The target was a MoaD family protein from Archaea.

Target sequence: MTSIVFRTFGNISAITKQNQMSMEFEGCTAEDFLNKLIEEFGEDMKKILFPGGSLSDLIFILINGRNIEGLEGLETKIKDGDTVSVLPMTAGG

Starting nanobody, numbered sequentially along the chain: DVQLVESGGGLVQPGGSLRLSCAASESLYISHFMAWYRQGPGEQRELVAVINVEGLIAYADSVKGRFTISRDNAKNMVYLLMSNLRPEDTAVYYCNRIDPAPWGQGTQVTVSS

All structures and outcomes here were computed by a predictive model, and real binding may differ.

Isoleucine in place of Val50 and serine in place of Ile51 in CDR2, with valine for Ile98 in CDR3, were predicted to diminish binding. Val50 had rested against the target's Leu87 and Met89, and Ile98 against its Leu62. The variant had no reliable pose, so the starting design remained the incumbent.

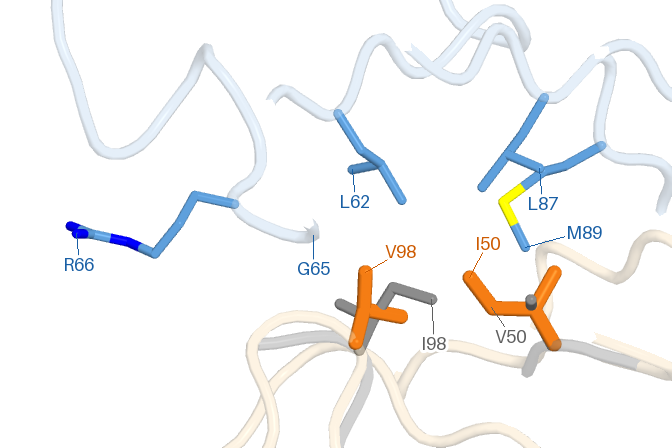
Val98 and Ile50 overlaid on the incumbent's pose near target Leu62, Leu87 and Met89, with old side chains gray, new ones orange and target residues blue. Here and below, any dashes link polar atoms that lie close in one sampled model; some don't hold up in repeat predictions, and the text doesn't count them.

Methionine for Phe33 in CDR1, tryptophan for Val50 and glutamine for Leu56 in CDR2 made a poorer predicted binder. All three original side chains had touched the target's Met89. Crowding or added polarity may have disturbed this nonpolar cluster, but the model could not place the variant with confidence.

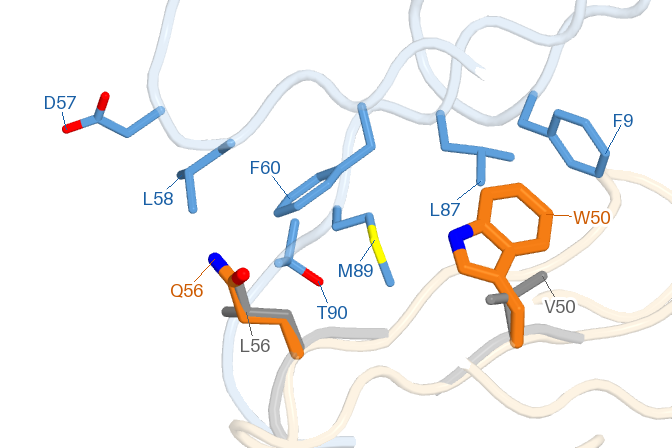
Gln56 and Trp50 overlaid on the incumbent's pose near target Leu58, Leu87 and Met89.

Leucine in place of Ile51, lysine in place of Gly55 and asparagine in place of Leu56, all in CDR2, were computed to be unfavorable. The first two positions had only grazed the target, whereas Leu56 had lain against its Leu58, Met89, Thr90 and Ala91. An amide may have suited that surface poorly, though the pose was uncertain.

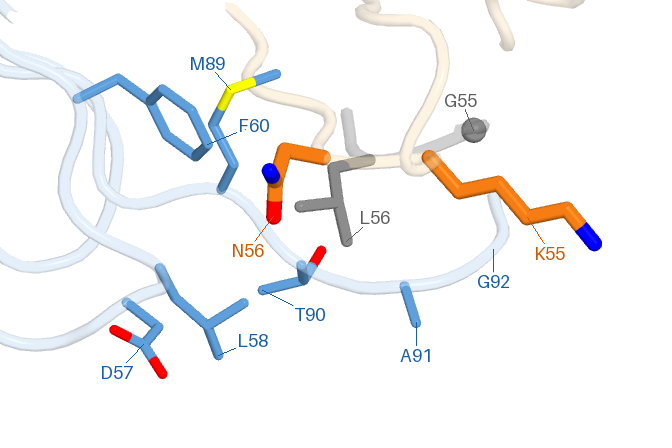
Asn56 and Lys55 overlaid on the incumbent's pose near target Met89, Thr90 and Ala91.

A design with aspartate for Leu56, valine for both Ile57 and Tyr59, and glycine for Asp99 in CDR3 was predicted to destabilize the complex. It put a charge at a largely nonpolar contact and removed the carboxylate that had paired with the target's Arg66. With no dependable pose, neither explanation could be confirmed.

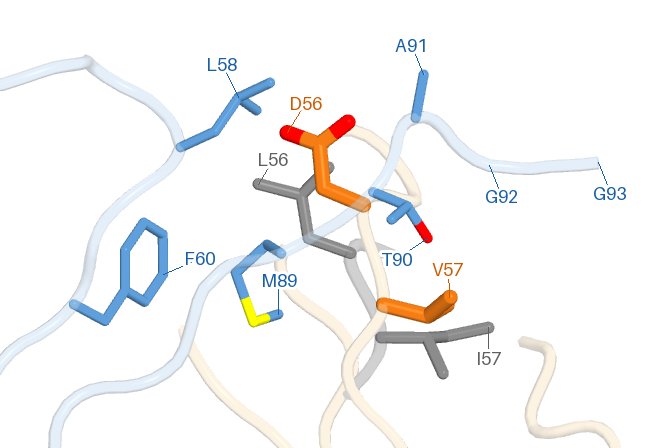
Asp56 and Val57 near target Leu58, Met89, Thr90 and Gly92.

Valine in place of Phe33 was on its own predicted to diminish binding. The ring had contacted the target's Phe60 and Met89, which a short branched side chain probably could not reach as well. No convincing pose emerged.

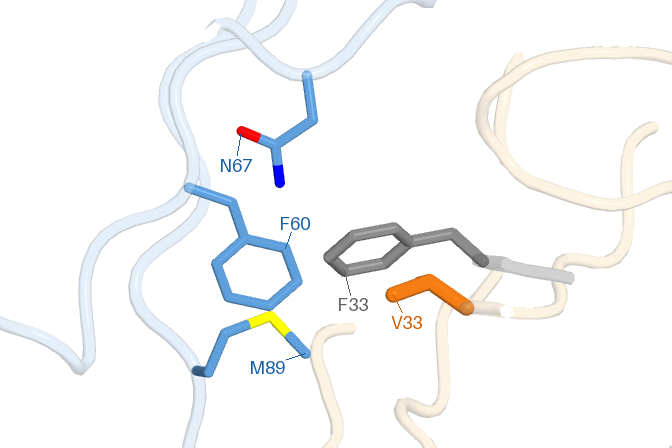
Val33 near target Phe60 and Met89.

Leucine in place of Ala58 in CDR2 was predicted to boost binding greatly. Alanine had touched the target's Leu87 and Met89, while leucine reached Phe9, Pro88 and Met89, apparently filling a hydrophobic space. The pose shifted: Phe33 gained the target's Leu62 and Leu87, and Ile98 traded Leu62 for a backbone hydrogen bond to Arg7. This design became the incumbent.

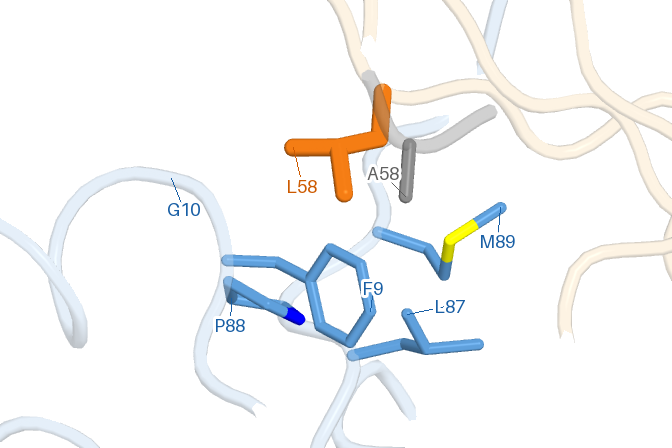
Leu58 of the binder near target Phe9, Pro88 and Met89.

With leucine in place of Asp99, the nanobody was a far poorer predicted binder and lacked a credible pose. In the shifted complex, aspartate had lain against the target's Asn64 and Gly65. That polar loop, flanked by arginines, probably offered little to a hydrocarbon side chain.

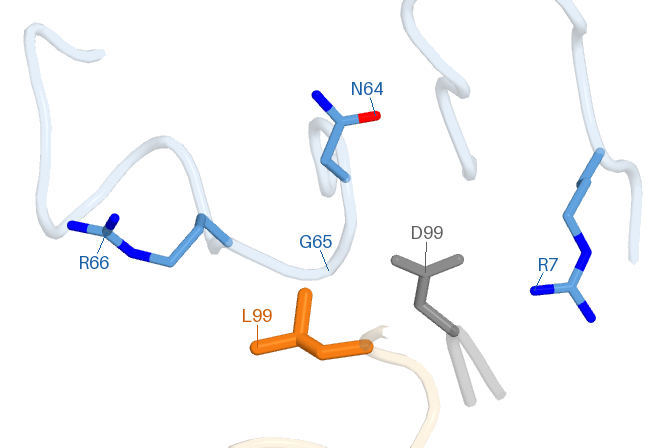
Leu99 overlaid on the incumbent's pose near target Arg7, Asn64, Gly65 and Arg66.

Alanine for Glu54 in CDR2, valine for Ile57 and tyrosine for Ile98 were together predicted to stabilize the complex, and all were carried forward. Tyr98 gave up the bond to the target's Arg7 but kept Phe9 and Leu87, added Leu62 and hydrogen-bonded to Ser85. A ring with a hydroxyl tip seemed well matched to this mixed strand surface, although its contribution was not isolated. Val57 retained the backbone pairing with the target's Thr90, and position 54 made no lasting contact.

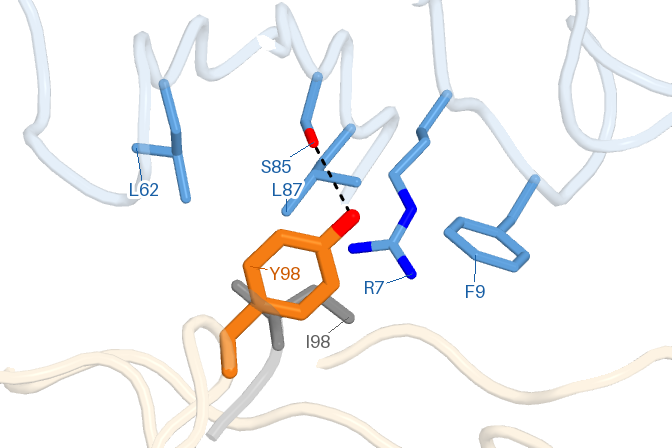
Tyr98 near target Phe9, Leu62, Ser85 and Leu87.

Serine in place of Ile30 in CDR1 was computed to be strongly unfavorable. Neither side chain touched the target steadily, so the contacts did not explain the loss.

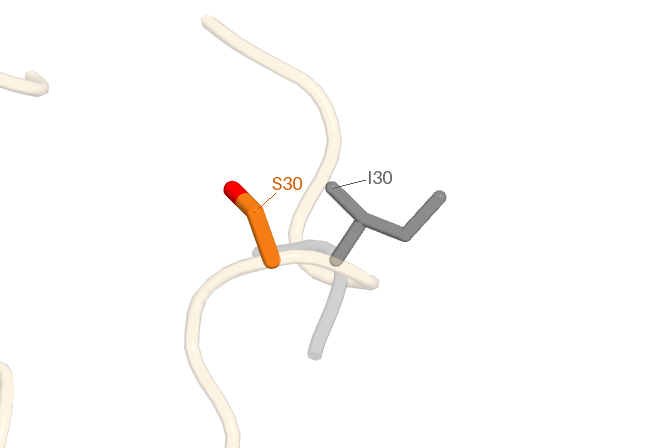
Ser30, with no target residue close enough to be drawn.

Phenylalanine for Tyr29 in CDR1, asparagine for Leu58, glutamate for Asp99 and glycine for Pro100 in CDR3 gave a poorer predicted binder. Asn58 still touched the target's Phe9 and hydrogen-bonded to the Pro88 backbone, but lost the packing on Leu87 and Met89. Glu99 formed a salt bridge with the target's Arg7, and positions 29 and 100 stayed out of contact. The new polar bonds perhaps failed to repay the lost hydrophobic burial.

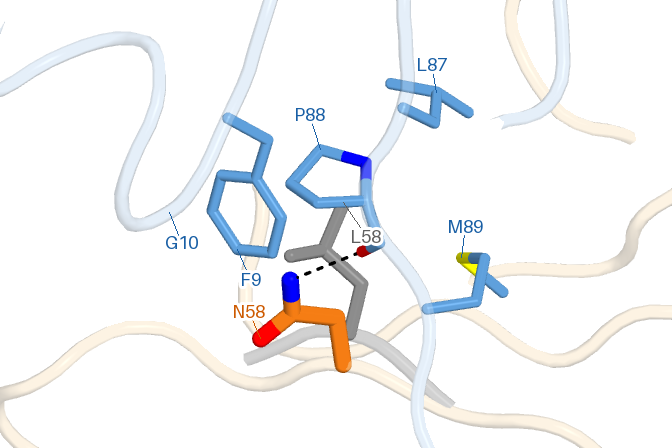
Asn58 near target Phe9, Leu87, Pro88 and Met89.

Alanine in place of Gly55, isoleucine in place of Leu56 and phenylalanine in place of Tyr98 were predicted to destabilize the complex severely. Though conservative, they removed the hydroxyl that had bonded to the target's Ser85 and reshaped the side chain lying on its Leu58 and Phe60. The pose was too uncertain to show which mattered.

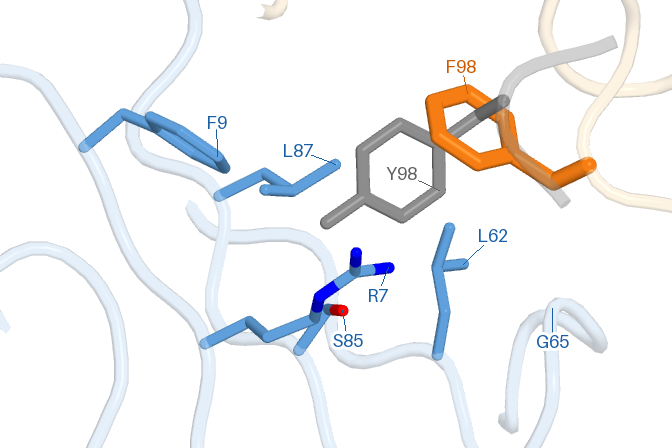
Phe98 overlaid on the incumbent's pose near target Leu62, Ser85 and Leu87.

Glycine for Phe33, methionine for Val57, leucine for Tyr98 and glutamine for Asp99 were predicted to diminish binding sharply, leaving no trustworthy pose. Both aromatic rings had covered the target's Leu62 and Leu87, so removing them together probably left much of that patch bare.

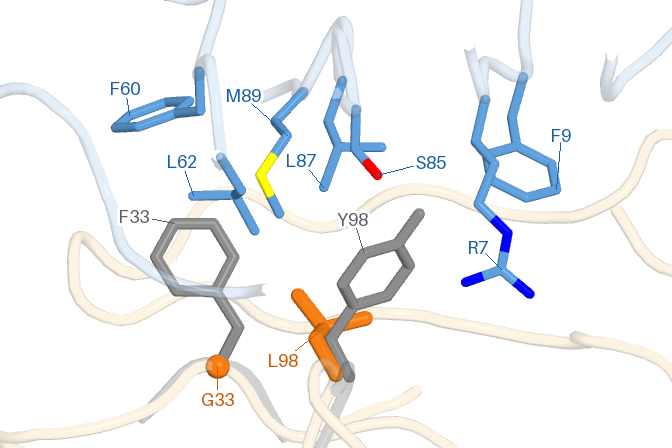
Leu98 and Gly33 overlaid on the incumbent's pose near target Phe60, Leu62 and Leu87.

A much poorer predicted binder resulted from isoleucine in place of Leu58, alanine in place of Tyr98 and glutamate in place of Asp99. Alanine could replace neither tyrosine's ring nor its hydroxyl, and isoleucine's earlier branch may have fitted less well between the target's Phe9 and Met89. The model settled on no pose that could test these ideas.

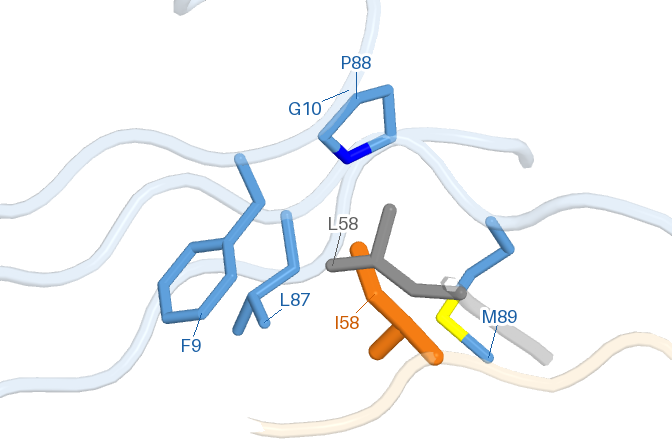
Ile58 near target Phe9, Leu87, Pro88 and Met89.

Alanine for Leu58, phenylalanine for Tyr98, glutamate for Asp99 and glycine for Pro100 were computed to be highly unfavorable. Ala58 kept only the target's Phe9, losing Leu87, Pro88 and Met89, and Phe98 lay on Ser85 without a hydrogen bond. Glu99 paired with the target's Arg7, which apparently could not offset these losses.

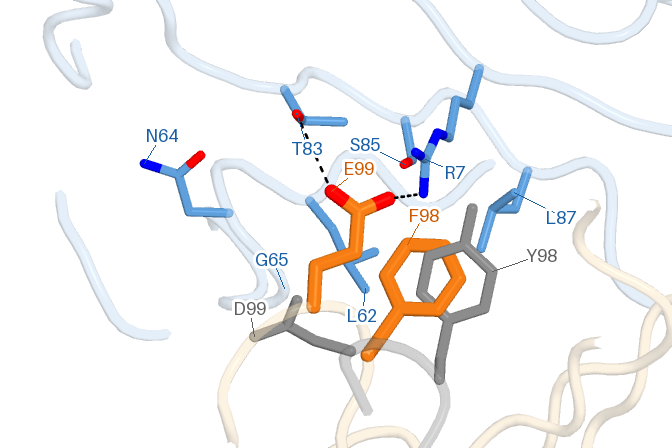
Phe98 and Glu99 near target Arg7, Leu62, Thr83 and Ser85.

Serine for Ile30 and asparagine for His32 in CDR1, proline for Val53 in CDR2 and glycine for Pro100 were predicted to boost binding, giving a new incumbent. None of these positions contacted the target steadily, but Asn52 gained the target's Met89 as Leu56 lost it, and Asp99 left Gly65 and formed a salt bridge with Arg7. Altered loop conformations may have been responsible. Since Ser30 alone had been strongly unfavorable, its effect seemed to depend on the accompanying mutations.

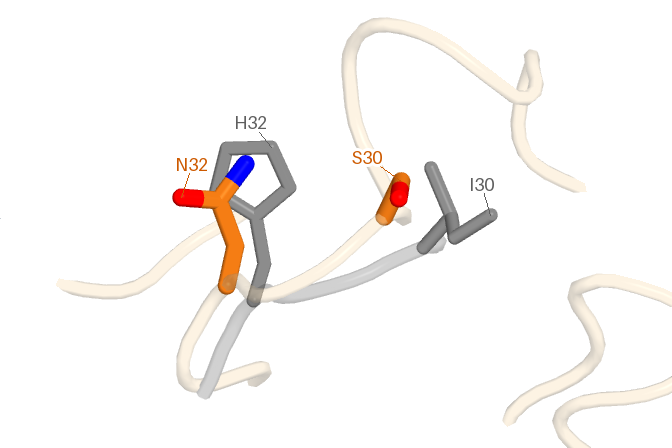
Ser30 and Asn32, with no target residue close enough to be drawn.

Valine in place of Ile51, tyrosine in place of Leu58, leucine in place of Tyr59 and valine in place of Tyr98 were predicted to destabilize the complex. Tyr58 touched the target's Phe9 and Leu87 but not Pro88 or Met89, while Val98 kept only Leu62. This thinner packing may have outweighed a new hydrogen bond from Arg97 to the target's Asn64 backbone and Leu56's return to Met89.

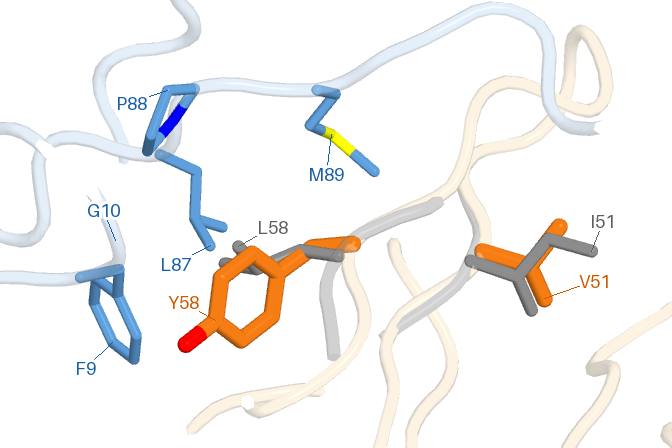
Tyr58 and Val51 near target Phe9, Leu87 and Met89.

The best design, a far better predicted binder than the start, carried Ser30, Asn32, Pro53, Ala54, Val57, Leu58, Tyr98 and Gly100, and its interface was modelled with confidence.

Final sequence: DVQLVESGGGLVQPGGSLRLSCAASESLYSSNFMAWYRQGPGEQRELVAVINPAGLVLYADSVKGRFTISRDNAKNMVYLLMSNLRPEDTAVYYCNRYDGAPWGQGTQVTVSS

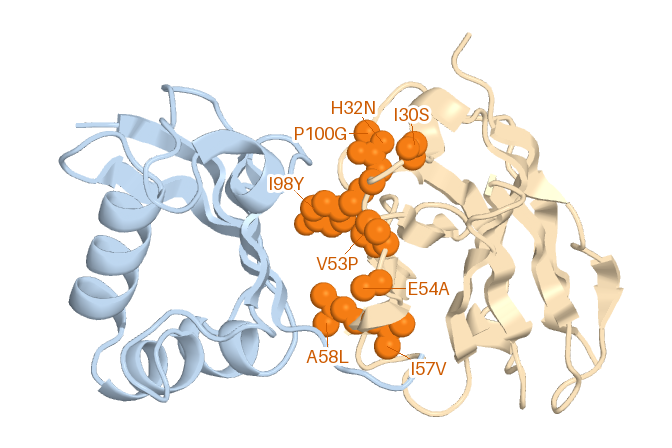
The whole final complex, with the target pale blue, the binder pale orange and side chains that differ from the start as orange spheres.

The predictions favored broad hydrophobic coverage of the target's Phe9, Phe60, Leu62, Leu87 and Met89. Leucine at binder position 58 had the clearest support, backed by an aromatic ring at 33 and nonpolar side chains at 47, 50 and 56. Around this core, the favored design had tyrosine at 98 bonded to the target's Ser85, an acidic residue at 99 facing Arg7, and the backbone of 57 paired with Thr90.

The predictions argued against shrinking binder residues 33 or 58 and against a hydrophobic residue at 99. Polar residues at 56 or 58 and replacements for Tyr98 also fared poorly, though only in combinations. Loop positions outside the contact surface could move predicted binding either way and were best judged in context.